Scientist: The target is a bacterial short chain dehydrogenase: MQHNPPNEKGERGVIVNTASIAAYDGQIGQSAYSASKSGVIGMTLPISRELAQHGIRVMTIAPGLFDTPMFSQLPESARNSLGKMTPFPKRLGMPEEYSQLVLSIFDNVMLNGEVIRLDGAVRMPTK

The starting nanobody, numbered sequentially like the target, is: QVQLQESGGGLVQPGGSLRLSCAASGTSAILIALGWYRQAPGKERELVASILFNGDTTYAESVEGRFTISRDNVKNTLYLQMNSLKPEDTAMYYCRDFQFDSWGQGTQVTVSS

All structures and effects here are computed predictions, with no binding measurements behind them.

The first round combines I30->M in the binder's CDR1 with L52->P and T58->S in CDR2. The old residues touch target Q27 and Q30, A78 and L82, and P75, respectively. Is the variant better, worse or the same?

Colleague: Worse than the start, by prediction. It has no reliable pose, so there are no contacts to tell us which mutation is responsible.

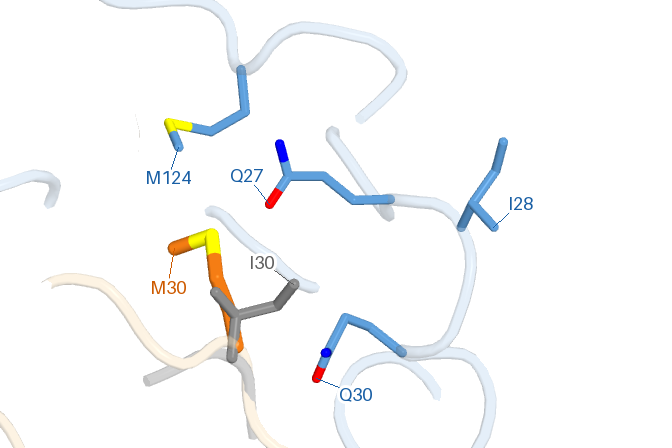
I30->M near target Q27, I28, Q30 and M124, with the old side chain gray, the new one orange and target residues blue. Each close-up shows one of several predicted models, with close polar atoms joined by dashes; the text goes by what most predictions agree on, which may be fewer bonds.

Scientist: Binder A29, in CDR1, rests against target Y33. Can A29->E be regarded as beneficial?

Colleague: It is predicted to be inconsequential, so it isn't kept. The glutamate hydrogen-bonds to Y33 and forms a salt bridge with target K37, but these may only repay the cost of pulling a charge out of water.

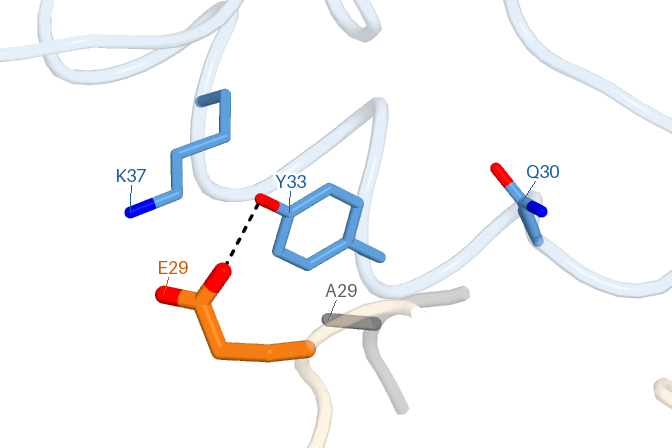
A29->E with target Q30, Y33 and K37.

Scientist: Also in CDR1, A33 touches target L74. What does A33->P do to the interaction?

Colleague: It loosens the predicted interaction and leaves the placement uncertain. Proline restricts the backbone, which may not suit the loop with its present neighbours.

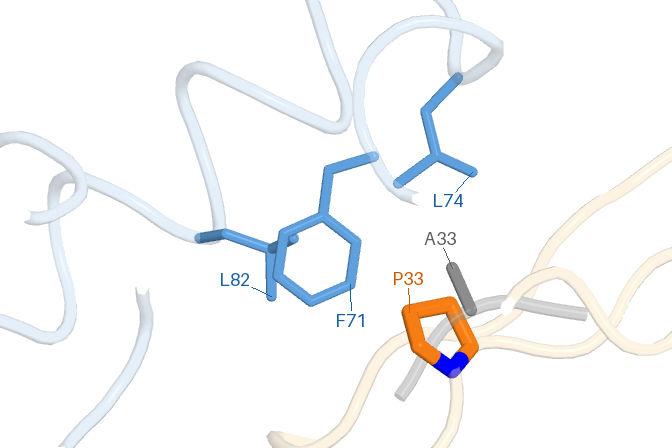
A33->P with target F71, L74 and L82.

Scientist: Binder L52 lies against target A78 and L82. Does L52->M make a weaker binder?

Colleague: Yes, weaker in the prediction. Methionine keeps both partners and reaches target L74, while binder A33 loses that contact. The longer chain may be displacing a neighbour's packing.

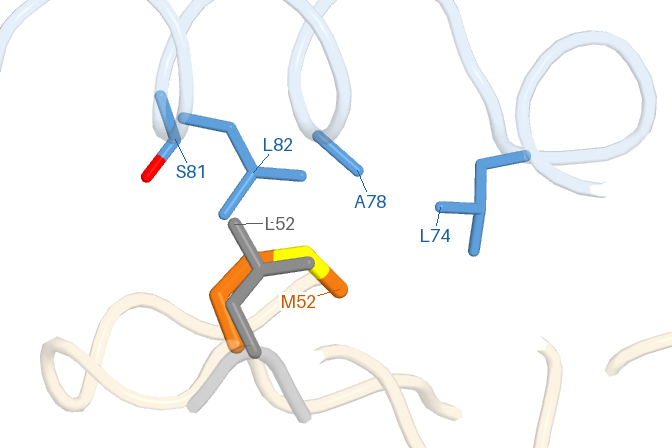
L52->M with target L74, A78, S81 and L82.

Scientist: Binder S28 hydrogen-bonds to the backbone of target Y33, I32 touches target F71 and L82, and CDR2's D56 hydrogen-bonds to target S81. Are S28->N, I32->A and D56->K together harmful or helpful?

Colleague: Harmful, the prediction suggests, with no dependable pose. Lost hydrophobic bulk or the reversed charge could matter, but the effects can't be separated.

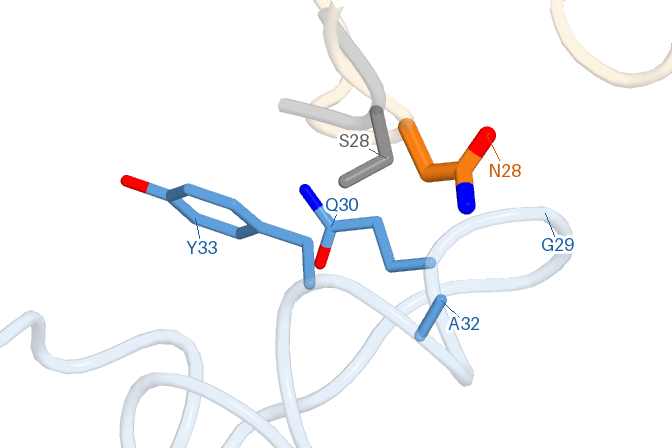
S28->N with target G29, Q30, A32 and Y33.

Scientist: In CDR3, D101 sits against target M70. What verdict would you give D101->F?

Colleague: Unfavourable; predicted binding goes down. An aromatic ring beside methionine is chemically reasonable, but the binder's position becomes uncertain, and contacts can't explain the loss.

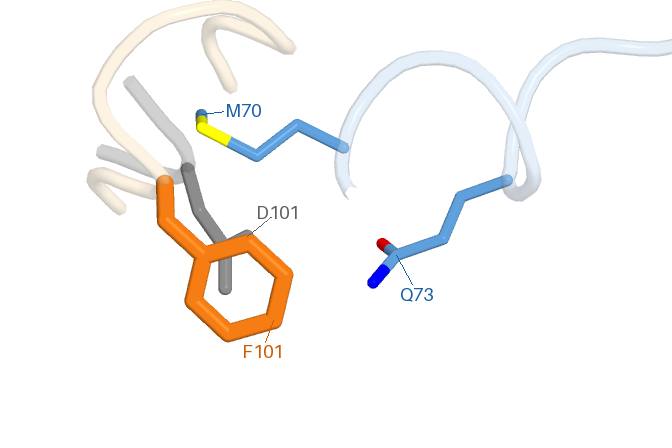
D101->F with target M70 and Q73.

Scientist: Binder T58 touches target P75. How does T58->I compare with the best design so far, still the starting one?

Colleague: It is predicted to be far worse, with no settled pose. Isoleucine keeps threonine's branching but is larger and lacks the hydroxyl, so size or polarity may matter here.

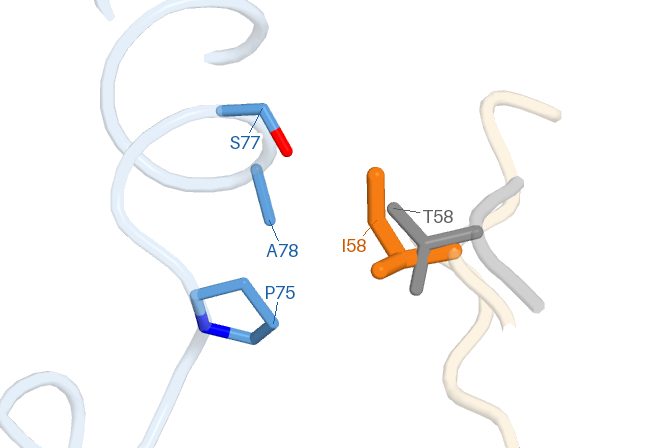
T58->I with target P75, S77 and A78.

Scientist: Next come I32->L, D56->L and CDR3's R96->K. The isoleucine touches target F71 and L82, while the aspartate and arginine hydrogen-bond to target S81 and Q73, respectively. Is the set beneficial?

Colleague: No, it is strongly detrimental as modelled, and no trustworthy pose emerges. Leucine's side chain can't replace aspartate's hydrogen bond, though any of the three could contribute.

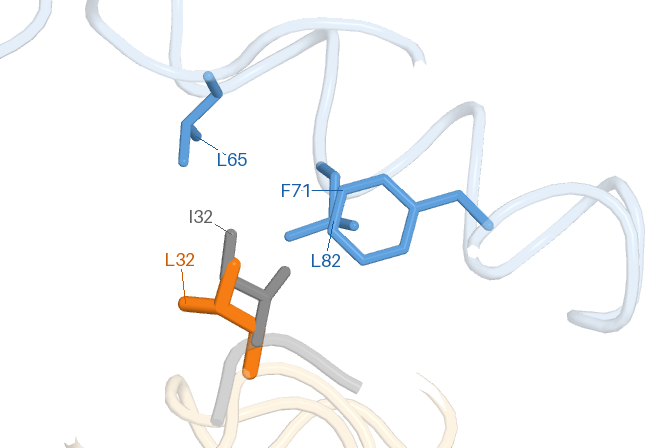
I32->L with target L65, F71 and L82.

Scientist: Binder A29, CDR2's N54 and CDR3's Q99 touch target Y33, M85 and F71, respectively. What do A29->L, N54->D and Q99->F do together?

Colleague: They loosen the computed interaction, and the pose shifts. L29 makes a backbone hydrogen bond to target Q30, but D54 has no steady partner and F99 only grazes the target. Binder I32 also leaves target F71 and L82, so the shift may cost more packing than it brings.

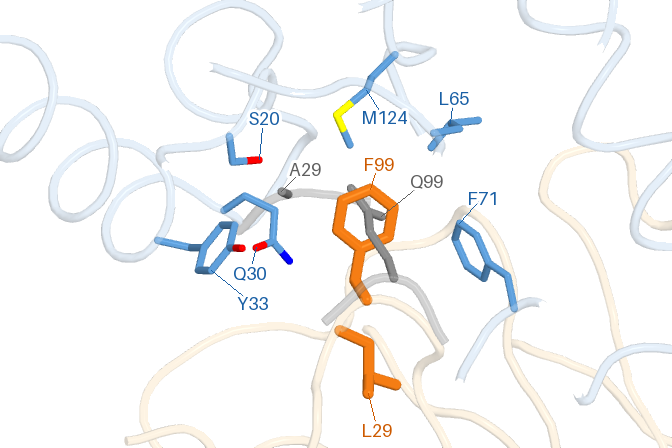
Q99->F and A29->L near target Q30, Y33, L65 and F71, with the old binder laid onto the new pose.

Scientist: In CDR2, S50 skims target L74, P75 and A78; F53 nestles among target Q27, L65, L82, M85, M124 and P125; and N54 touches target M85. Do S50->M, F53->L and N54->W weaken the binder?

Colleague: Yes, it is expected to be weaker, and can't be placed with confidence. Two enlarged side chains might crowd the loop, but that is a guess.

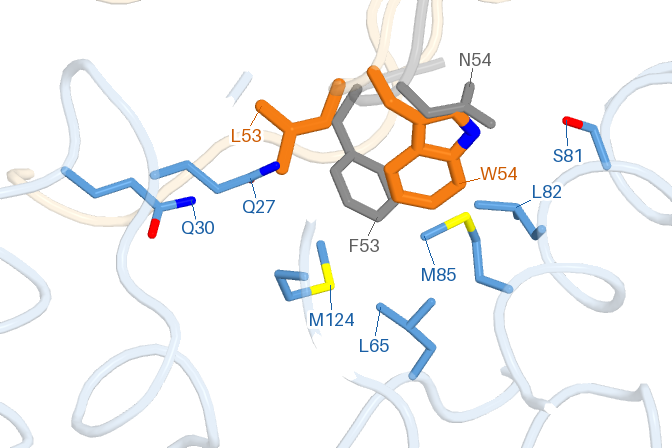
F53->L and N54->W near target Q27, L65, S81, L82, M85 and M124.

Scientist: Back in CDR1, binder A33 touches target L74. Is A33->V harmful or helpful?

Colleague: Harmful, it appears; modelled binding falls below the start. Valine adds target F71, but binder I32, L52 and T58 lose target L82, A78 and P75, respectively. Extra bulk may disturb the surrounding packing in this version of the loop.

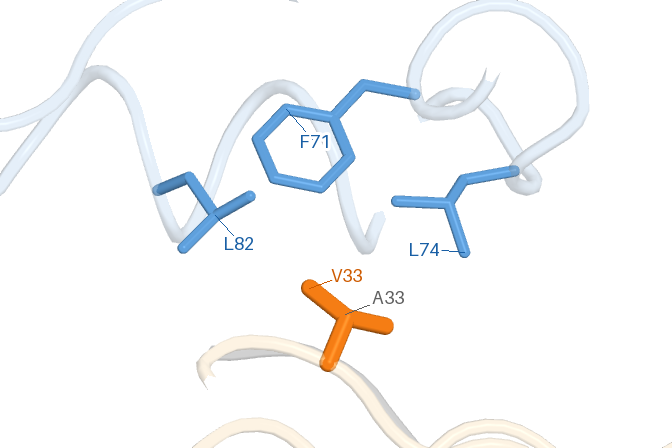
A33->V with target F71, L74 and L82.

Scientist: Binder F53 sits in a mostly hydrophobic pocket formed by target Q27, L65, L82, M85, M124 and P125. What is the verdict on F53->M?

Colleague: Favourable; predicted binding goes up, and this becomes the best design so far. Methionine keeps only target M85 and M124, but binder N54 gains a hydrogen bond to target S81, and binder D56 settles against that serine. A flexible chain in place of the rigid ring may let CDR2 seat better.

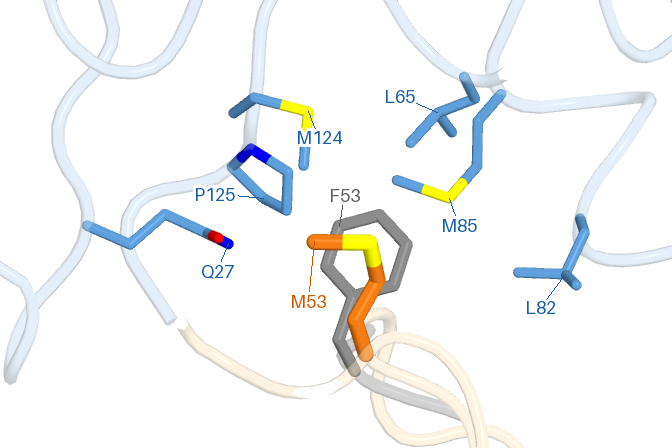
F53->M with target Q27, L65, L82, M85, M124 and P125.

Scientist: With M53 in place, binder A33 still touches target L74. Is A33->P better, worse or the same here?

Colleague: Far worse, by prediction. Proline reaches target F71 as well as L74, but binder I32 loses target F71 and L82, and binder A29 loses target Y33. The stiffened backbone seems to pull these neighbours out of place.

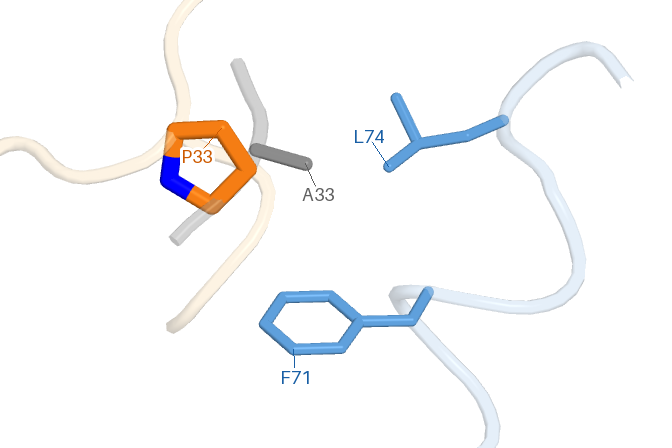
A33->P with target F71 and L74.

Scientist: Binder N54 now hydrogen-bonds to target S81 and touches M85. Is N54->D beneficial?

Colleague: No, it is predicted to be detrimental. Aspartate loses the hydrogen bond and only brushes M85. The site may need the amide's hydrogen donor, or tolerate charge poorly.

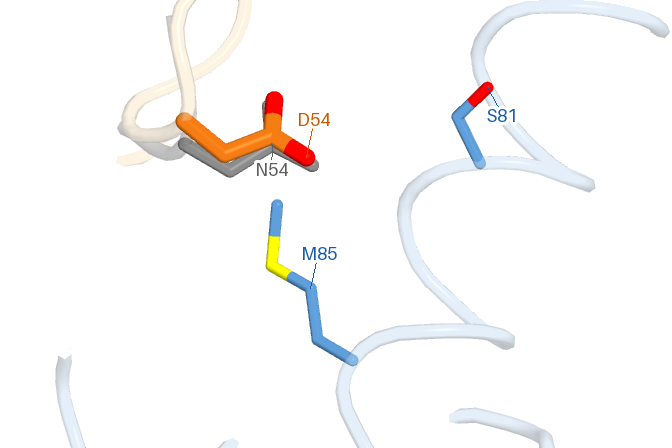
N54->D with target S81 and M85.

Scientist: Binder I32 touches target F71 and L82, A33 touches target L74, and CDR3's F98 covers target F71, Q73 and L74. What do I32->V, A33->K and F98->S do?

Colleague: They greatly loosen the modelled interaction, leaving no credible pose. Removing a ring and adding a charge probably suits this hydrophobic patch badly, though neither is tested alone.

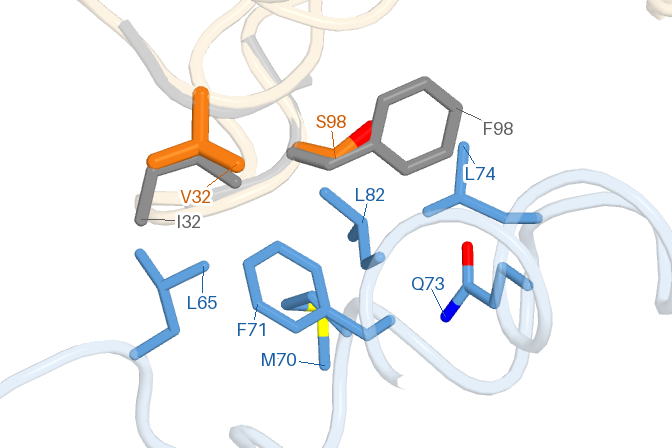
I32->V and F98->S near target F71, Q73, L74 and L82, with the variant laid onto the earlier design's pose.

Scientist: Binder A29 and A33 touch target Y33 and L74, and binder R96 hydrogen-bonds to target Q73. Do A29->V, A33->S and R96->W make a weaker binder?

Colleague: Yes, much weaker as computed, with the placement unresolved. Losing arginine's long polar reach is one possible cause among the three.

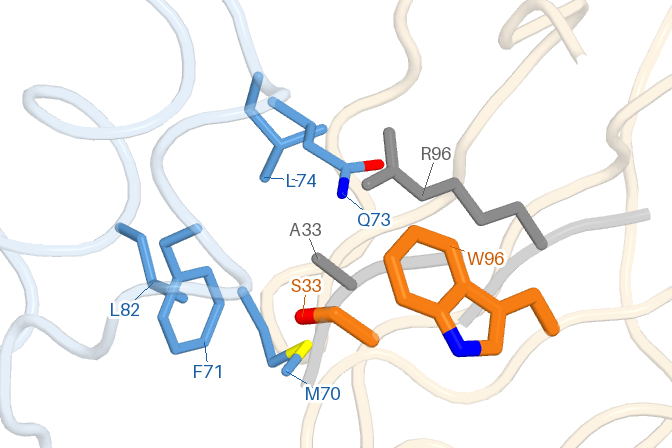
R96->W and A33->S with target M70, F71, Q73, L74 and L82.

Scientist: Within CDR1, A29 touches target Y33, I32 touches target F71 and L82, and A33 touches target L74. Are A29->E, I32->P and A33->P together harmful or helpful?

Colleague: Helpful, the prediction suggests, and all three join M53 in the best design so far. E29 lies against target Q30 and A32 and hydrogen-bonds to the backbone of target S31, A32 and Y33. P32 only skims target Q30, while P33 covers target F71 and L74. Binder I30 loses its contacts as binder L31 meets target Q30 and Y33.

The paired prolines may reshape the loop so that glutamate meets the start of a target helix, where backbone NH groups welcome a negative charge. The credit belongs to the combination: alone, A29->E is predicted to be neutral and A33->P harmful, while I32->P is untested.

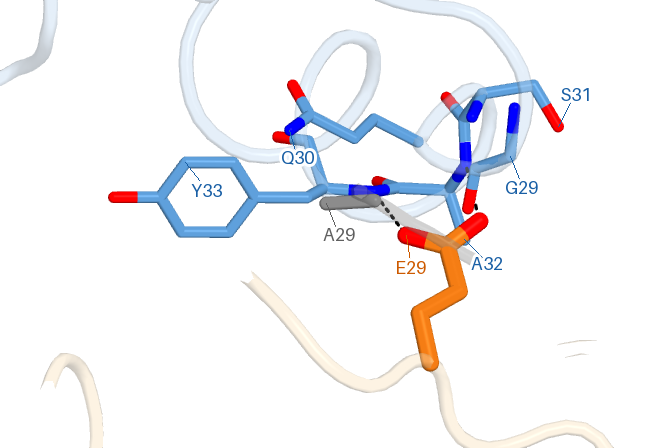
A29->E with target G29, Q30, S31, A32 and Y33, with the old binder laid onto the new pose.

Scientist: Binder L31 now touches target Q30 and Y33, L52 touches target A78 and L82, and F98 touches target F71 and L74. What is your verdict on L31->F, L52->T and F98->V?

Colleague: Very unfavourable; predicted binding drops sharply. All three keep their partners, and V98 adds target M70, although binder T58 loses target A78. The contacts don't explain so large a fall.

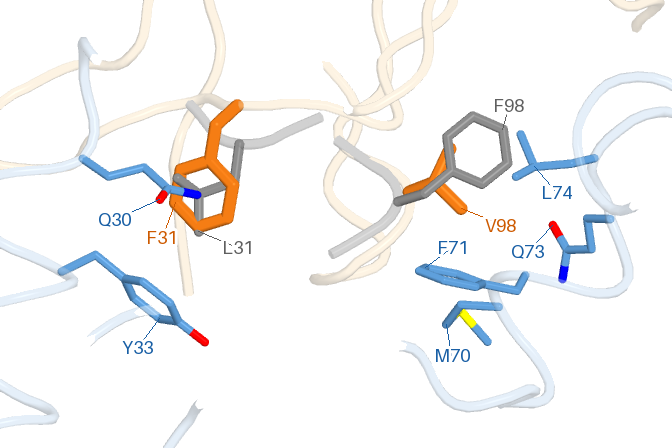
F98->V and L31->F with target Q30, Y33, M70, F71, Q73 and L74.

Scientist: Which design is best overall?

Colleague: The one carrying A29->E, I32->P, A33->P and F53->M. It is predicted to be far better than the start, with a confidently modelled interface: QVQLQESGGGLVQPGGSLRLSCAASGTSEILPPLGWYRQAPGKERELVASILMNGDTTYAESVEGRFTISRDNVKNTLYLQMNSLKPEDTAMYYCRDFQFDSWGQGTQVTVSS

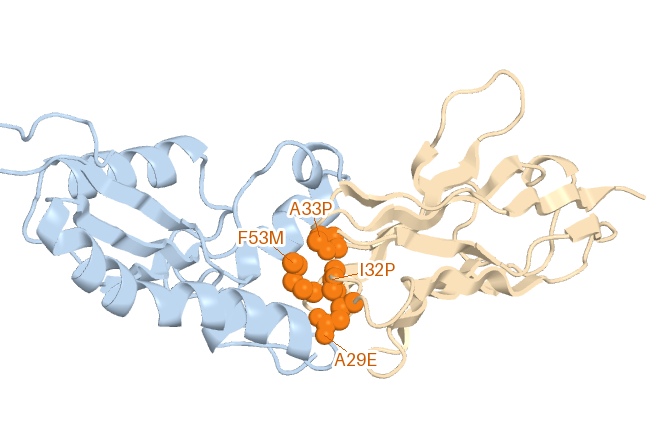
The final complex, with the target pale blue, the binder pale orange and side chains that differ from the start as orange spheres.

Scientist: What does this target want from a binder?

Colleague: In CDR1, the predictions favour E29 against the backbone of target S31 to Y33, with binder L31 alongside and prolines at both 32 and 33. Target F71 and L74 take hydrophobic cover from binder P33 and F98, as target A78 and L82 do from binder L52. Beside target M85 and M124, methionine is favoured over phenylalanine at binder position 53. Polar partners complete the interface: binder N54 and D56 for target S81, and binder R96 for target Q73.

On the binder, the predictions disfavour methionine at 52, aspartate at 54, isoleucine at 58, phenylalanine at 101, and valine or proline at 33 without other changes to that loop. An added contact is a poor guide by itself, because the neighbours may lose theirs.